# Mutating a minibinder against Sinorhizobium fredii y4jC

The target is the uncharacterized protein y4jC from Sinorhizobium fredii, possibly a single domain of it.

Target sequence: MIGPSRGLRIMVATQPVDFRRGMNGLVALVGSALLADPYCGDIFVFRAKRCDRLRCIYWDGSGMILSTKWLESGKFIFPPVKDGALHMSPEEFSLLVAGLDWTRVKRKPVKRPTKVA

Starting binder: DEKVSEEIPFTKNGERYTMTATRYREDGLWIFDAIIVRHSDGKKTRFEHVTSRQVSFESALRHVLILFQ

Modelled complex:
């Protein structure tokens, strides 16, 4: 059984995708656009042109899963479109999925810490 | 093959929500569709999970709650 021992790996496509593509279409894009194996267990993230929806596709060991999240208000903060793909840490991914700003996770080096007791 | 539907109240970060979730099969794929409504203002968040294999309602529900972060 594939478990957390592999660590979470996330790859985000930066070019918008027409979400009318079904599961098979997105699996094909993982291979052709991201040059990756859709069955490897990594999470592959796609965006629509509108920033109110996000799709993930991944192989869980026994089936392909396509998950879509829609926001009624607000928007996801996606990577700039000019990049091909971006690897994202689990921490950054959690912020992205929550609709929060993941881009500020490491920009400010902190003289860590002023002694936490 | 039967459509299964459930309404699930829950609380997160001091806010009350109701999830309406439905699992059904369409075009050879299993679909779990969920809408989460925040009671305070009616804001909706929607999830859809499509799988190539049958998943239990409980497993799909857990997945939505993790992603609702």
């Amino acid at each position: 059984m594939i478990g957390p021992s592999r660590g979470l790996r996330i790859m985000v496509a930066t070019q918008p995708v027409d979400f009318r593509r079904g599961m098979n279409g997105l699996v094909a894009l993982v291979g052709s656009a991201l040059l990756a194996d859709p069955y490897c267990g990594d999470i592959f993230v796609f965006r629509a042109k509108r920033c109110d929806r996000l799709r993930c596709i991944y192989w869980d060991g026994s089936g392909m899963i396509l998950s879509t999240k829609w926001l009624e208000s607000g928007k996801f903060i996606f990577p700039p479109v000019k990049d091909g793909a971006l690897h994202m840490s689990p921490e950054e991914f959690s912020l992205l999925v929550a609709g929060l700003d993941w881009t500020r996770v490491k920009r400010k080096p902190v003289k860590r810490p002023t002694k936490v007791a | 093959d039967e459509k299964v539907s459930e309404e699930i109240p829950f609380t997160k970060n001091g806010e009350r929500y109701t999830m309406t979730a439905t699992r059904y099969r369409e075009d050879g794929l299993w679909i779990f569709d969920a809408i989460i409504v925040r009671h305070s203002d009616g804001k909706k968040t929607r999830f859809e999970h499509v799988t190539s294999r049958q998943v239990s309602f409980e497993s799909a529900l857990r997945h939505v709650l993790i992603l609702f972060q």

All structures and changes in binding described here come from computation, not from experiment.

## Round 1: V50M

Binder V50, in strand 4, rests against target M23 and pairs its backbone with target L66. The methionine variant scores level with the parent and is set aside. Its pose is too uncertain to interpret.

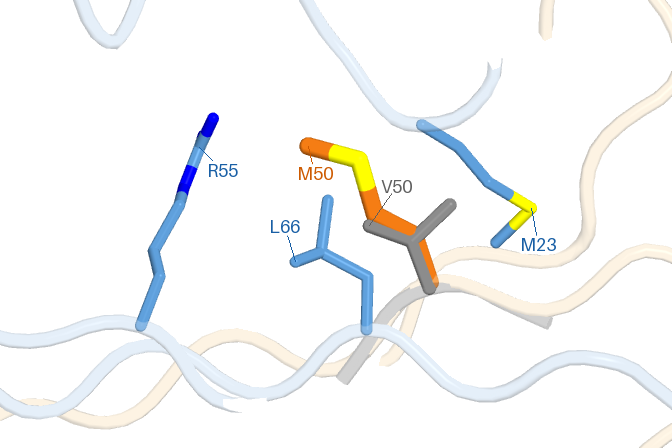
V50M beside target M23, R55 and L66, with the old side chain gray, the new one orange and target residues blue. Throughout, dashed lines are the polar contacts of just the one model drawn; the text counts only contacts that most of the models share.

## Round 2: Q69A

The binder's last residue, Q69, only grazes target K69, V97 and A98. Predicted binding is essentially unchanged with alanine, so the parent stays. A69 makes no lasting contact, which suggests the glutamine contributes little.

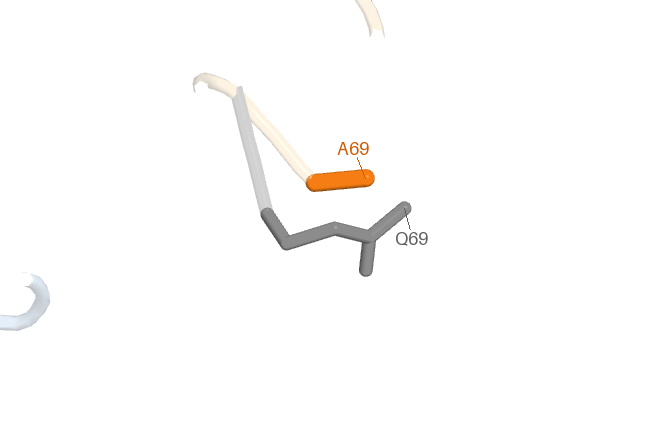
Q69A, with the old binder overlaid on the new pose and no target residue near enough to draw.

## Round 3: F47Y

Binder F47, in strand 4, lies against target K69. Adding a hydroxyl is expected neither to help nor to hurt, and F47 remains. Tyrosine meets the same lysine, so either ring probably serves.

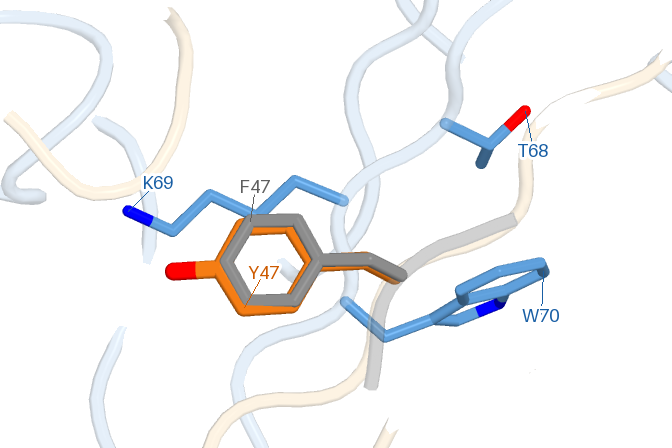
F47Y with target T68, K69 and W70.

## Round 4: E48Q

Binder E48 shares a backbone hydrogen bond with target T68 and leans on target W70. Glutamine scores slightly above the parent and is carried forward. Both contacts persist, and binder L67 gains target V97. A neutral amide may be easier to bury partly than a carboxylate, though the contacts do not establish this.

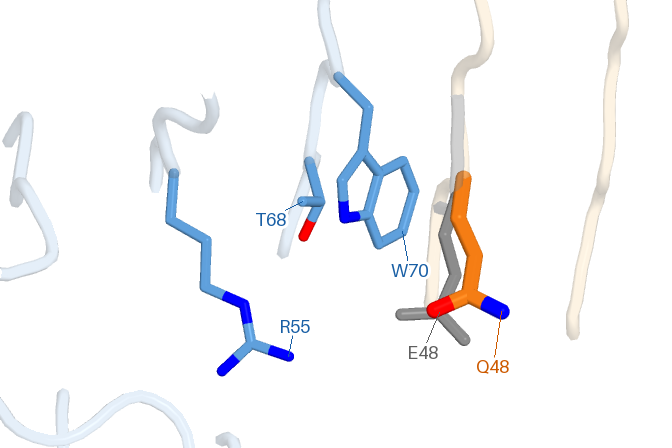
E48Q with target R55, T68 and W70.

## Round 5: R53G

Binder loop residue R53 touches target S62 and hydrogen-bonds to it. Removing the side chain leaves the score about the same, and the parent is kept. G53 only brushes target S62 and G63, while binder K43 and T51 gain hydrogen bonds to the target. Arginine appears dispensable here.

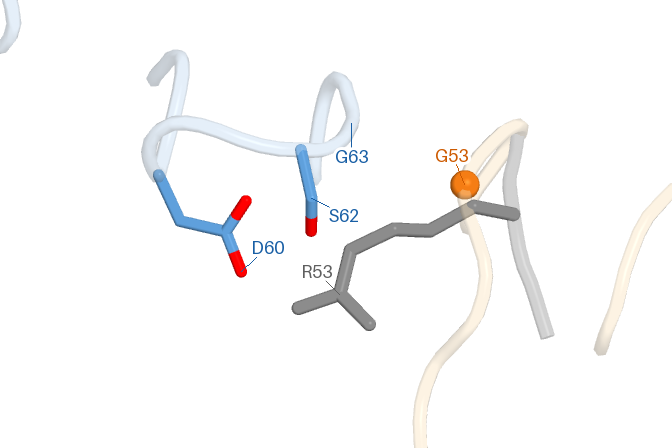
R53G with target D60, S62 and G63.

## Round 6: F68L

F68, in the binder's tail, has marginal contact with target K69. The leucine variant is predicted to bind slightly more tightly and becomes the parent. L68 is equally peripheral, but neighboring L67 trades target V97 for F93, so the benefit may be indirect.

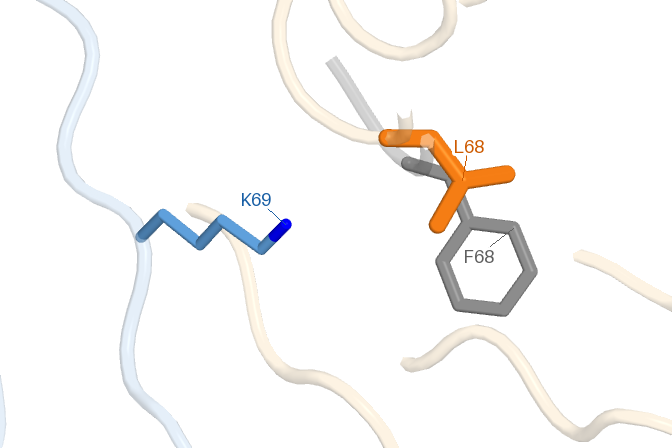
F68L with target K69.

## Round 7: R25K

Binder R25, in strand 2, has no stable contact with the target. Lysine roughly ties with the parent and is not adopted. It also stays off the interface and keeps the positive charge, which probably explains the tie.

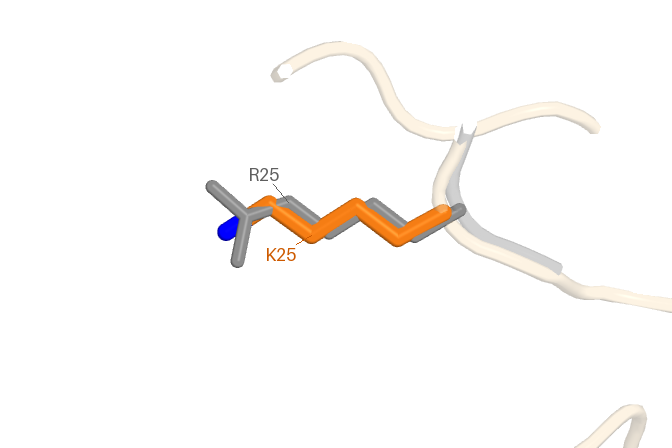
R25K, with no target residue close enough to show.

## Round 8: R46L

Binder R46, in strand 4, lies against target W70, and their backbones hydrogen-bond. Leucine is inferior by the score, so R46 stays. Both interactions survive, leaving the loss without an obvious cause. One possibility is that arginine offers the indole ring a cation–π interaction that leucine cannot.

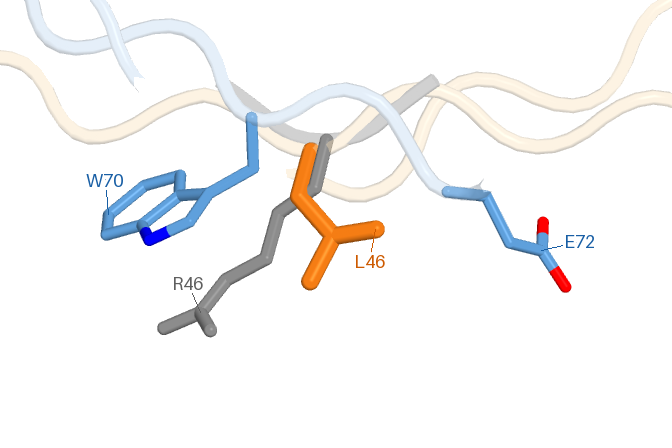
R46L with target W70 and E72.

## Round 9: T20D, T22I and R53Y

Binder T20 and T22, in strand 2, do not engage the target, while R53 touches target S62 and bonds to its backbone. Together the mutations score above the parent, and all three are kept.

D20 and I22 remain off the interface. Y53 hydrogen-bonds to target D60 and spreads over D60, S62, G63 and I65. A ring with a polar tip plausibly suits this loop and the adjoining hydrophobic residue, but its effect is not isolated from the strand 2 changes.

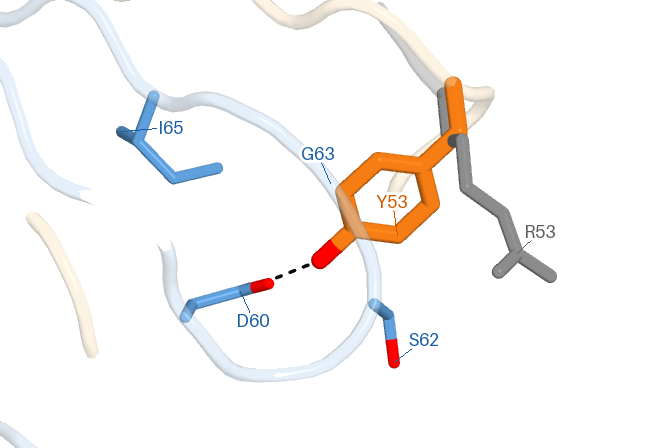
R53Y with target D60, S62, G63 and I65.

## Round 10: R46M, Q48N and I66M

Binder R46 and Q48 both meet target W70, and I66, in the binder's helix, meets target Y58. This combination is predicted to bind far more weakly and is dropped.

The new residues retain those partners, with M46 adding target E72 and M66 adding target I43. Elsewhere, binder V50, H63 and L67 lose packing against target L66, D60 and K69, respectively. Losing arginine may contribute, as in round 8, but the three effects cannot be separated.

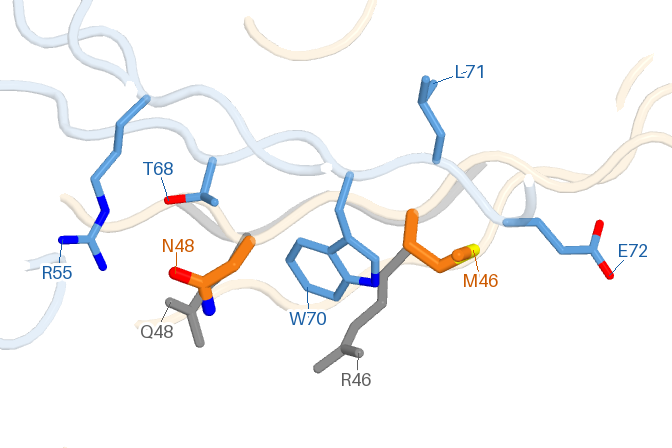
R46M and Q48N with target R55, T68, W70, L71 and E72.

## Round 11: D20T, Q48E and Y53R

These mutations restore three starting residues. In the parent, D20 is off the interface, Q48 engages target T68 and W70, and Y53 covers target D60, S62, G63 and I65. The reversal scores far below the parent, which stands.

T20 makes no steady contact, and E48 keeps glutamine's partners. R53 forms a salt bridge with target D60 and a hydrogen bond to S62, but misses I65. Aromatic coverage may matter more here than charge pairing, although the other reversions could share the cost.

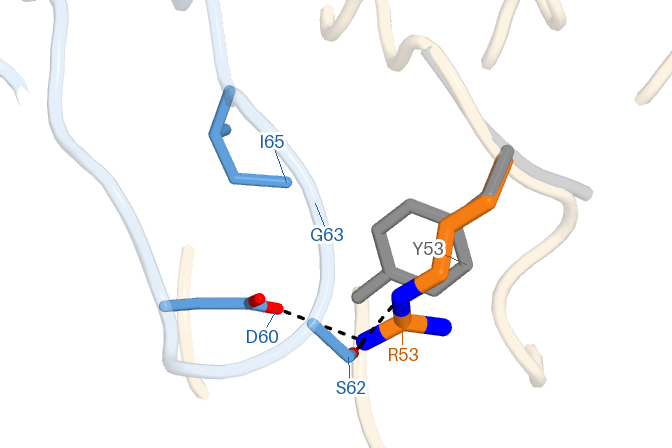
Y53R with target D60, S62, G63 and I65.

## Round 12: Y53V, H63L and I66S

Binder Y53 covers the target's D60 loop. In the helix, H63 hydrogen-bonds to target Y58 and touches D60 and I65, while binder I66 rests on Y58. The set is expected to hurt binding and is discarded.

V53 reaches only target G63, L63 meets target I2 and I65, and S66 loses steady contact. The missing hydrogen bonds and the lost packing on Y58 probably matter, though no single mutation can be blamed.

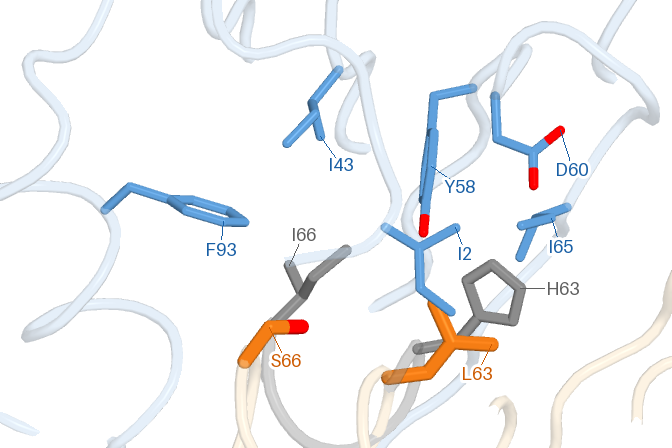
H63L and I66S with target I2, I43, Y58, D60, I65 and F93.

## Round 13: T51W

Binder T51, in strand 4, sits against target I65. Tryptophan is about equivalent by the score, so threonine stays. W51 still meets I65. Binder K43 and K44 gain contacts while V50, Y53 and H63 lose some, perhaps canceling out.

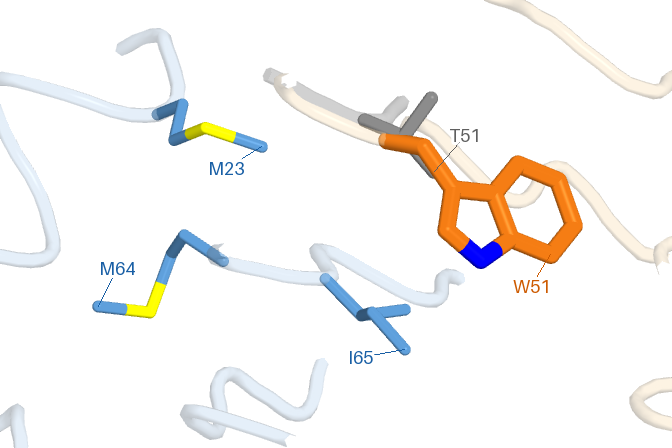
T51W with target M23, M64 and I65.

## Round 14: R46N, V50W and Y53H

Binder R46 pairs with target W70, V50 contacts target M23 and L66, and Y53 spans the target's D60 loop and I65. Predicted binding is far weaker, and the parent is retained.

N46 loses the backbone bond to W70, and binder Q48 also slips off that ring. W50 keeps L66 but loses M23, while H53 still bonds to D60 but loses I65. Fraying of the strand pairing is a plausible cause, confounded by the other changes.

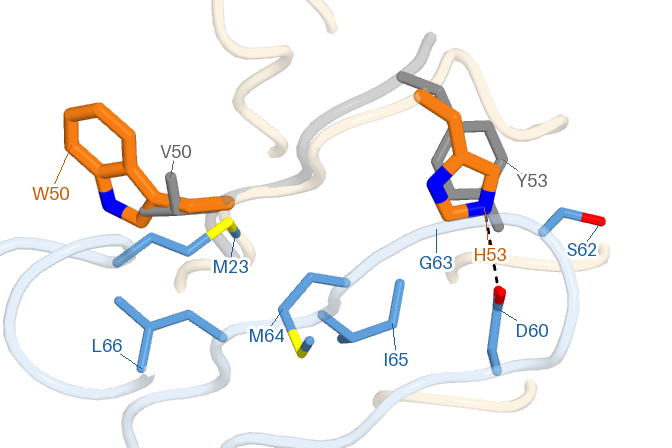
Y53H and V50W with target M23, D60, S62, G63, M64, I65 and L66.

## Round 15: H49V

Binder H49, midway along strand 4, hydrogen-bonds to target S67. Valine is far superior by the score and is adopted.

V49 only skims target I65, L66 and S67. Binder L29, S52 and L67 gain packing against target M23, M64 and T68, respectively, while binder V50 and Y53 lose some. These shifts do not clearly explain so large a gain. The β-branched valine may stabilize the pairing strand, or spare the cost of burying a polar imidazole.

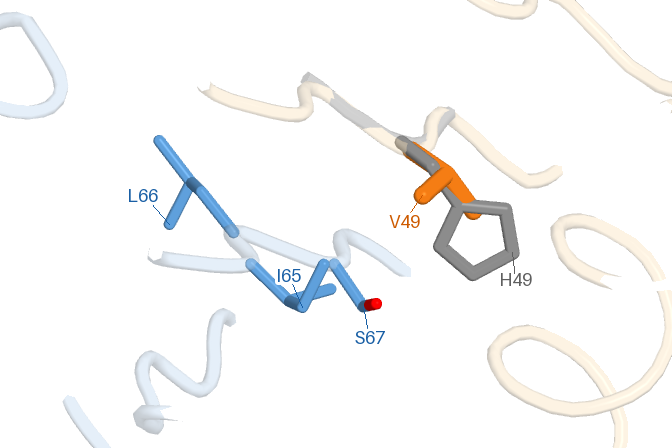
H49V with target I65, L66 and S67.

## The resulting design

The best design is the round 15 variant, carrying T20D, T22I, E48Q, H49V, R53Y and F68L. It scores far above the start, and its interface is predicted with confidence.

Final binder: DEKVSEEIPFTKNGERYTMDAIRYREDGLWIFDAIIVRHSDGKKTRFQVVTSYQVSFESALRHVLILLQ

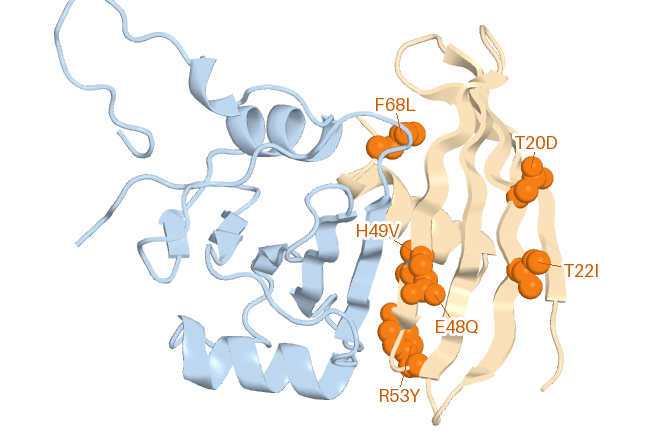
The final complex, with the target pale blue, the binder pale orange and side chains that differ from the start as orange spheres.

## What the target wants

The predictions favor a binder strand that extends the target's sheet, with the backbones of binder 46, 48, 50 and 52 bonded to target W70, T68, L66 and M64. Along that strand they prefer arginine to leucine at 46, glutamine slightly to glutamate at 48, and valine strongly to histidine at 49. Binder V50 and L29 supply hydrophobic contact with target M23. Position 47 accepts phenylalanine or tyrosine, and tryptophan at 51 adds nothing evident.

Beyond the strand, the favored designs place binder Y53 over target D60, with H63 hydrogen-bonded to target Y58 and hydrophobic I66 against the same ring. These preferences rest on combined mutations. Binder L67, never varied, contacts target S67, T68, K69 and V97.

The predictions argue against the tested replacements of R46, and against combinations that strip contacts from target W70, Y58 or D60. A side-chain hydrogen bond or salt bridge is not, by itself, a reason to keep a residue.